# Tuning a nanobody against a putative bacterial endonuclease

The target is a putative endonuclease from bacteria.

Target sequence: MCAHSANRSYWVYILTNQRNGTLYVGVTNSLERRIWEHKTKAIEGFTKQYGLTQLVHFESFRDVSTAIAREKEIKGWLRRRKLALIEEANPQWTDLSAGWFGSSLDSSLRSE

Starting nanobody, numbered sequentially along the chain: QLQLVESGGGLVQPGGSLRLSCAASGFTFSPYTMAWVRQPHGKGLEYIATIFALGLDAWYSDSVKGRFTISRDNAKNTLYLQMNSLKPEDTAMYYCARLVETGGIVTIDYKGQGTQVTVSS

Every structure and outcome here is a computational prediction, and none has been confirmed by experiment.

## Trial 1: G104S

Which is predicted to bind more strongly, the G104S variant or the starting design?

Result: The variant appears stronger, and G104S is carried forward.

Binder position 104 sits in CDR3, the third binding loop, where glycine hydrogen-bonds to target T53 through its backbone. Serine keeps that bond, rests against T53 and adds a hydrogen bond to target D95. A small hydroxyl side chain probably suits this polar patch, reaching partners that glycine cannot.

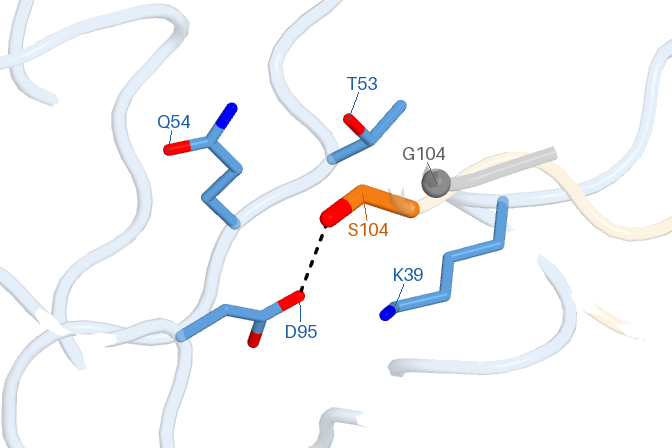
G104S near target K39, T53, Q54 and D95, with the old side chain gray, the new one orange and target residues blue. These views use one predicted model apiece and draw its polar contacts as dashes; the text counts only contacts that most of the models share.

## Trial 2: G26L/E101S

Claim: G26L/E101S and the best design so far bind about equally. True or false?

Result: False; the variant is predicted to bind far worse.

Binder position 26, in CDR1, has no lasting target contact before or after. E101, in CDR3, forms a salt bridge with target K39 and a hydrogen bond to the backbone of target G99. Serine trades these for a backbone bond to target G102, while binder S104 and V106 lose their bonds to target D95 and K39. The contacts point toward E101S, though this pair alone cannot settle it.

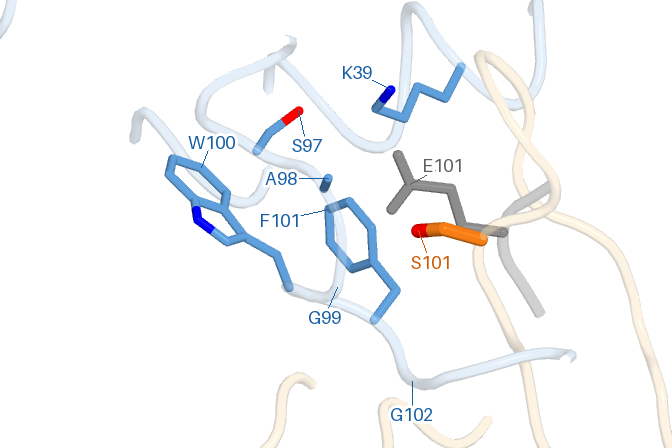
E101S beside target K39 and the loop from S97 to G102.

## Trial 3: E101T

Is complex formation favored or disfavored by E101T?

Result: Strongly disfavored in the prediction, relative to the best design so far.

The variant cannot be placed reliably on the target, so its contacts are unknown. Threonine is neutral, branched and shorter than glutamate, and plausibly lacks the charge and reach to engage target K39 and the backbone around G99.

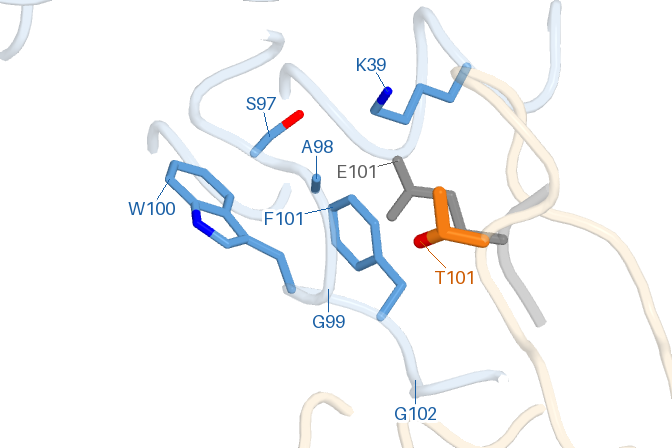
E101T with target K39 and residues S97 through G102.

## Trial 4: T50F/F52A

Should we expect T50F/F52A to bind worse than the best design so far?

Result: Yes, predicted binding is far worse.

At the start of CDR2, binder T50 and F52 both lean on target W36, and F52 also meets target E32, R33 and F101. The variant has no dependable binding mode. Alanine may leave a hollow against the target helix, and a new ring at 50 may crowd W36, but the effects cannot be separated.

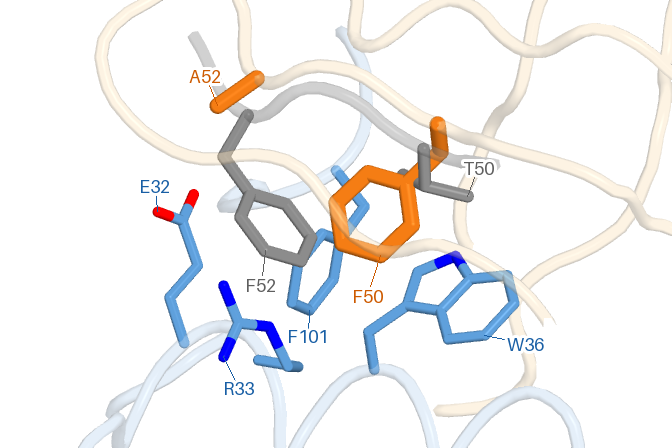
T50F/F52A with target E32, R33, W36 and F101.

## Trial 5: V106D

True or false: relative to the best design so far, V106D would favor binding?

Result: False; it is predicted to disfavor binding heavily.

Binder V106, in CDR3, pairs its backbone with that of target K39 and nestles against K39 and target F101. With aspartate, the modelled arrangement becomes uncertain. A nearby lysine might seem inviting for an acid, but pulling a charge out of water to sit against an aromatic ring is probably too costly.

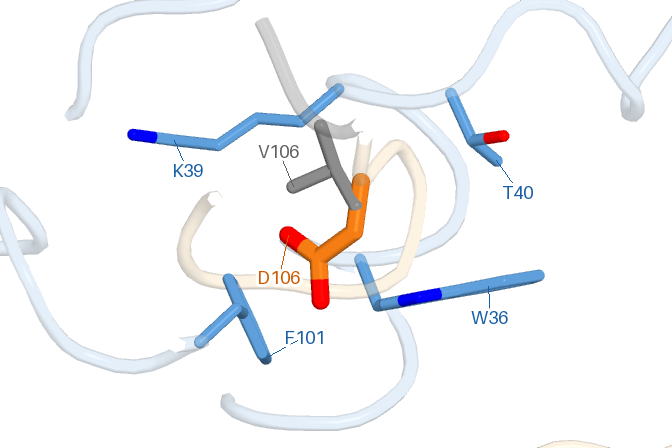
V106D laid onto the earlier design's pose, with target W36, K39, T40 and F101.

## Trial 6: D57W/W59N

Rank D57W/W59N against the best design so far: which binds more strongly?

Result: The best design so far, by a wide predicted margin.

Binder D57, in CDR2, forms a salt bridge with target R33 and a hydrogen bond with S30, though it lies near the like-charged E32. Binder W59 covers target R33, W36 and E37 and hydrogen-bonds to E37. The variant finds no convincing fit, and losing either the charge pair or the broad ring at 59 could be responsible.

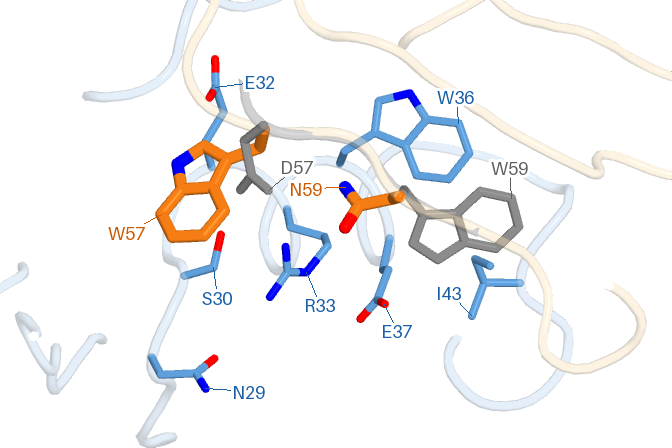
D57W/W59N laid onto the earlier design's pose, with target S30, E32, R33, W36 and E37.

## Trial 7: T102D/V106I

Claim: T102D/V106I binds about as well as the best design so far. True or false?

Result: False; its computed binding is much weaker.

In CDR3, binder T102 only grazes target S104, while V106 sits against target K39 and F101. No trustworthy structure emerges for the variant complex. Isoleucine may be too bulky for the valine's niche, or the added negative charge may disturb the loop; neither substitution is tested alone.

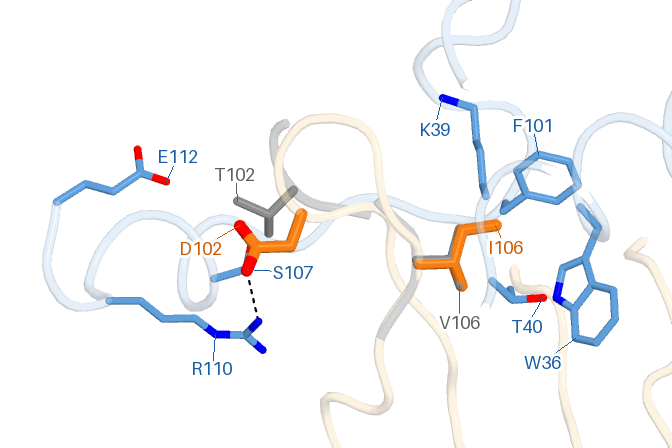
T102D/V106I with target residues including K39, T40, F101 and R110.

## Trial 8: E101L

Does E101L favor or disfavor formation of the complex?

Result: It is predicted to disfavor it sharply compared with the best design so far.

Leucine offers bulk, but its side chain cannot reproduce glutamate's salt bridge to target K39 or hydrogen bond to target G99. The binder's placement becomes unreliable, suggesting that this site needs polar interactions that hydrophobic packing cannot replace.

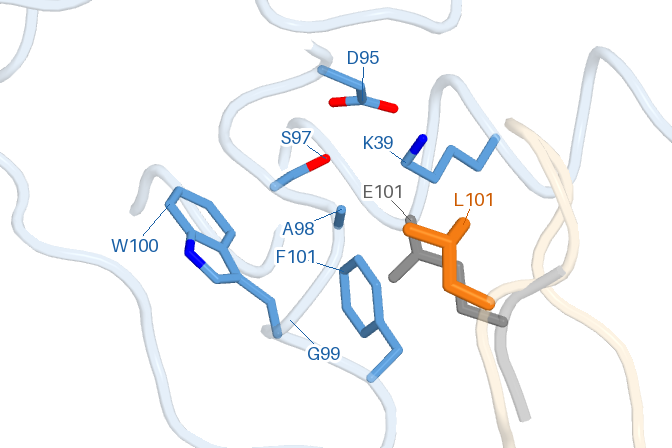
E101L among target K39, D95 and residues S97 through F101.

## Trial 9: G26L

In deciding what to keep, should we expect G26L to bind worse than the best design so far?

Result: No, predicted binding is about the same, and the substitution is not kept.

Neither glycine nor leucine at binder position 26 engages the target consistently. Since G26L is harmless alone, E101S is the likely cause of the drop in trial 2.

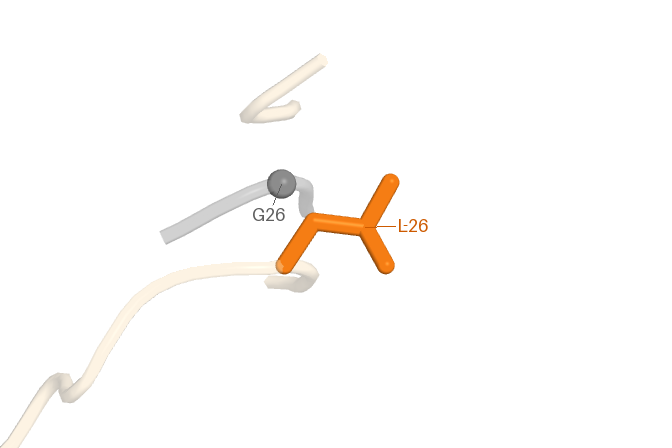
G26L, with no target residue close enough to draw.

## Trial 10: W59N

True or false: W59N would improve on the binding of the best design so far?

Result: False; binding is expected to be far weaker.

Asparagine can form hydrogen bonds, but it is too small to cover target R33, W36 and E37 as tryptophan does. That lost surface may be why no clear docking arrangement remains. W59N alone suffices for a large drop like that in trial 6, leaving the effect of D57W unknown.

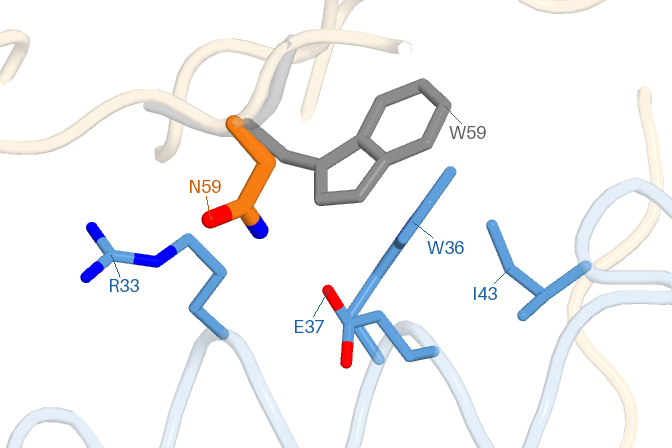
W59N laid onto the earlier design's pose, with target R33, W36, E37 and I43.

## Trial 11: E101Q/I105L

Which binds more strongly, E101Q/I105L or the best design so far?

Result: The best design so far is predicted to be much stronger.

Binder I105, in CDR3, touches target T53, and leucine changes only its branching. Glutamine preserves the length of binder E101 but removes the charge that pairs with target K39. The variant's contacts are too uncertain to read, though earlier trials at 101 cast suspicion on the missing carboxylate.

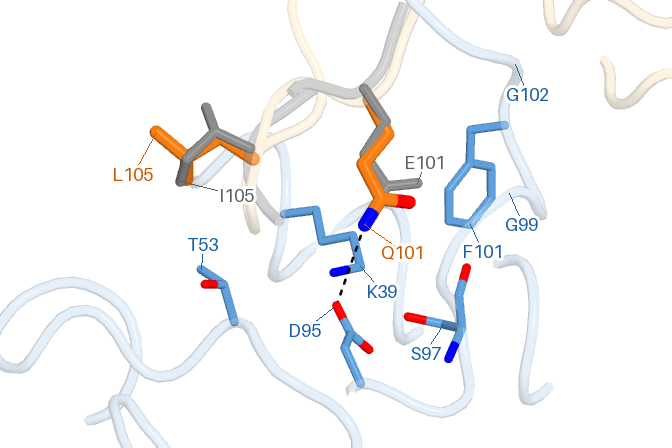
E101Q/I105L with target K39, T53, D95, G99 and F101.

## Trial 12: A53R/I105L

Claim: A53R/I105L and the best design so far bind about equally. True or false?

Result: False; the variant is predicted to bind better, and both substitutions join G104S.

Binder A53, in CDR2, has no stable contact, whereas the long arginine reaches the backbone of target G99 and W100 with hydrogen bonds and lies against W100. Binder L105 keeps the contact with target T53 and adds K39. Either or both could supply the gain. Leucine's acceptance here also points toward E101Q as the problem in trial 11.

The binder shifts on the target, and its E101 gives up the salt bridge to target K39 while settling against G99. That bridge is apparently dispensable in this pose.

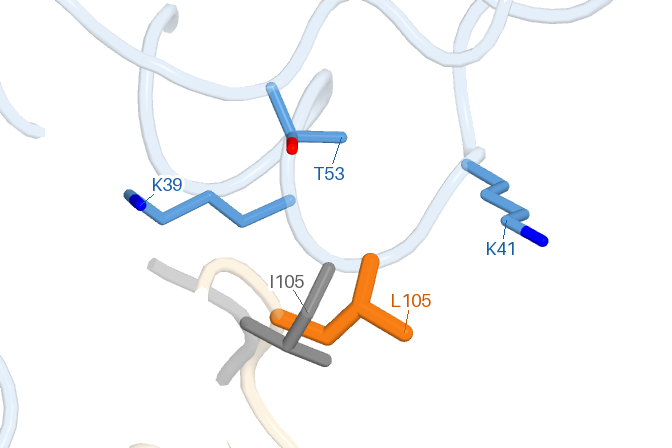
I105L with target K39, K41 and T53.

## Trial 13: E101S/S104G

Is complex formation favored or disfavored by E101S/S104G?

Result: Disfavored, with predicted binding far below the best design so far.

Binder E101 now hydrogen-bonds along the backbone of target G99, W100 and F101. Serine retains only the backbone-to-backbone link to target G102. Returning binder 104 to glycine preserves its backbone bonds but removes a side-chain bond to target T53 and contact with Q54. Both losses may contribute.

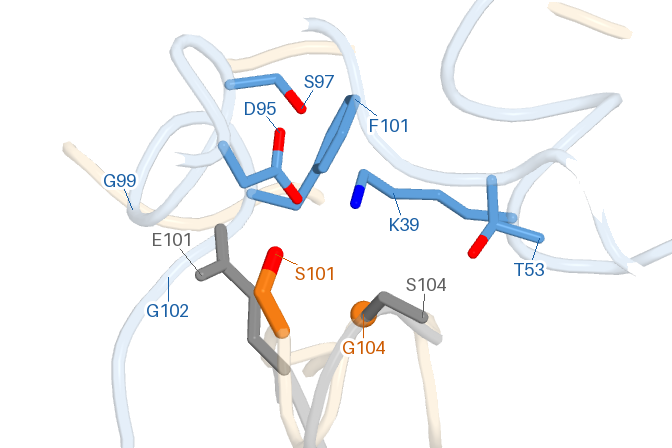
E101S/S104G with target K39, T53, G99, F101 and G102.

## Trial 14: E101N

Should the E101N variant bind worse than the best design so far?

Result: Yes, it is predicted to bind worse.

Asparagine touches target K39 and F101 and bonds to the backbone of S97, but gives up glutamate's bonds to target G99, W100 and F101. Binder S104 also loses bonds to target K39 and T53. A shorter, neutral amide seems a poor stand-in for a carboxylate, which readily accepts hydrogen bonds from backbone NH groups.

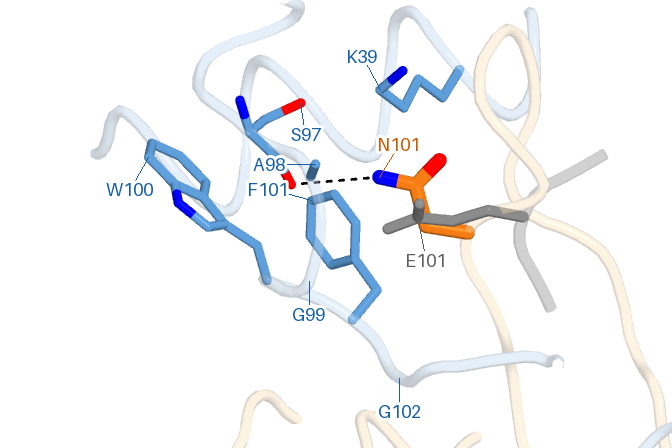
E101N beside target K39 and the S97 to G102 loop.

## Trial 15: L56T/R98S

True or false: relative to the best design so far, L56T/R98S would favor binding?

Result: False; modelled binding is weaker.

Binder L56, in CDR2, touches target H4, a contact threonine lacks. At the base of CDR3, R98 has no regular target partner, while serine meets target L105. Elsewhere, the binder's own L105 loses target K39, and binder T33 loses a backbone bond to target F101. With gains and losses mixed, the contacts do not identify a cause.

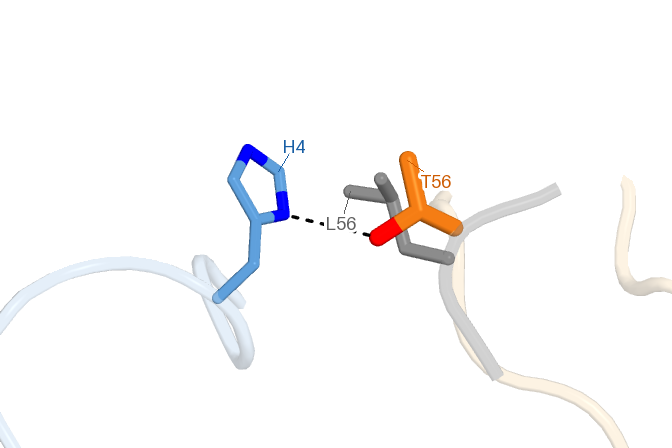
L56T with target H4.

## Trial 16: P31N/F52K

Rank P31N/F52K against the best design so far: which binds more strongly?

Result: The best design so far, and the predicted gap is large.

Binder P31, in CDR1, only brushes target F101 and G102, whereas F52 fits among target E32, R33, W36 and F101. The variant's position is unresolved. Lysine probably suits those aromatic neighbors poorly, despite the nearby acid. This echoes trial 4, although F52 is not changed alone in either case.

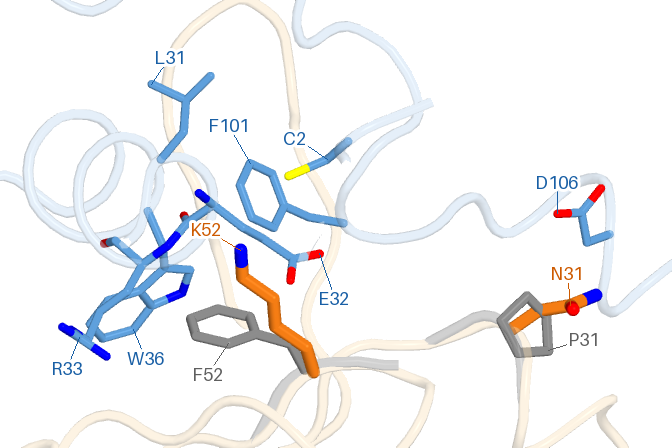
P31N/F52K laid onto the earlier design's pose, with target E32, R33, W36 and F101.

## Trial 17: G55S

Claim: G55S binds about as well as the best design so far. True or false?

Result: False; it is predicted to bind better and is carried forward.

Binder G55, in CDR2, makes no persistent contact, but serine hydrogen-bonds to target E32. Binder Y47, R53 and A58 gain contacts with target T40, F101 and R33, respectively, while some bonds disappear, including that from binder D57 to target S30. The hydroxyl likely helps by giving the helix's acidic side chain a partner with little added bulk.

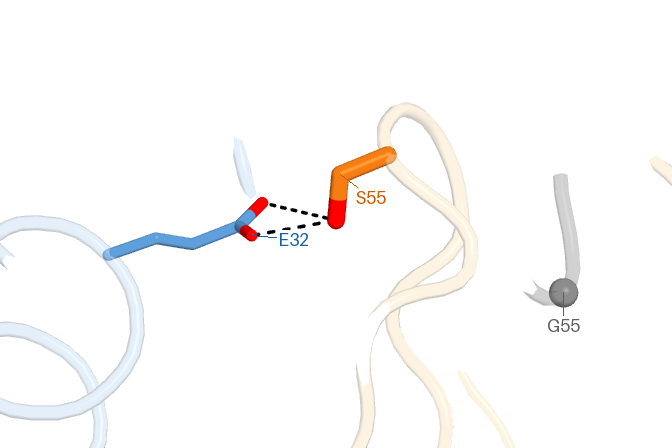
G55S with target E32, the old binder laid onto the new pose.

## Trial 18: A58T

Does A58T favor or disfavor complex formation?

Result: Neither; predicted binding is about that of the best design so far, which stays unchanged.

Binder position 58, at the end of CDR2, bonds to target R33 through its backbone with either residue, which probably explains the tolerance. Binder L105 loses contact with target K39 at no evident cost.

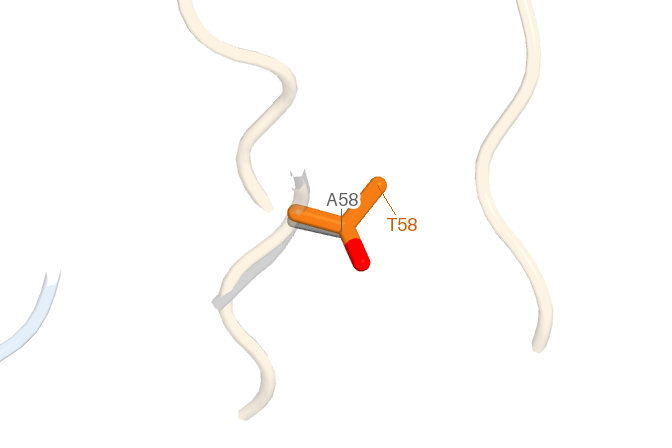
A58T, with no target residue near enough to be drawn.

## The best design overall

The best design carries A53R/G55S/S104 in place of G104, together with I105L. It is predicted to bind far better than the starting nanobody, with a confidently modelled interface.

Final sequence: QLQLVESGGGLVQPGGSLRLSCAASGFTFSPYTMAWVRQPHGKGLEYIATIFRLSLDAWYSDSVKGRFTISRDNAKNTLYLQMNSLKPEDTAMYYCARLVETGSLVTIDYKGQGTQVTVSS

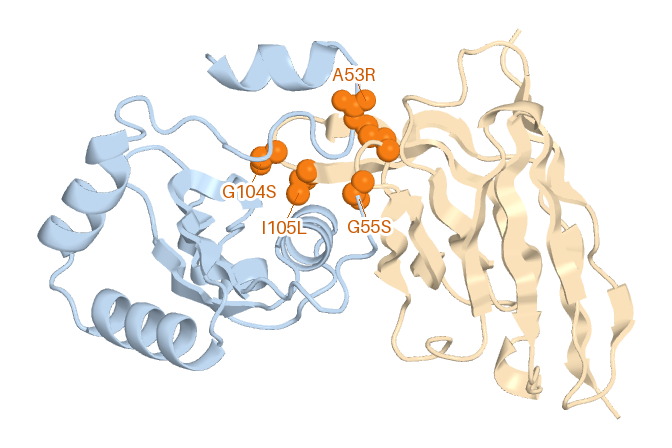
The whole final complex, with the target pale blue, the binder pale orange and side chains that differ from the start as orange spheres.

## What this target wants from a binder

Along the target helix bearing E32, R33, W36 and E37, the predictions favor broad aromatic side chains: binder W59 and, on evidence from paired substitutions, F52. Binder Y47 and T50 help enclose target W36, while D57 pairs with target R33 and S55 bonds to target E32.

At the target loop from G99 to G102, they favor long polar side chains that reach the backbone. Glutamate at binder 101 fares better than every variant replacing it, and R53 engages the same loop. Around target K39 and T53, they favor a small hydroxyl at binder 104 and aliphatic residues at 105 and 106, although the benefit of L105 cannot be separated from that of R53.

The predictions argue against removing the carboxylate at binder 101, replacing the rings at 52 and 59 with small or charged residues, or putting an acid at 106. They favor keeping those anchors and adding small hydrogen-bonding groups where a glycine faces a polar part of the target.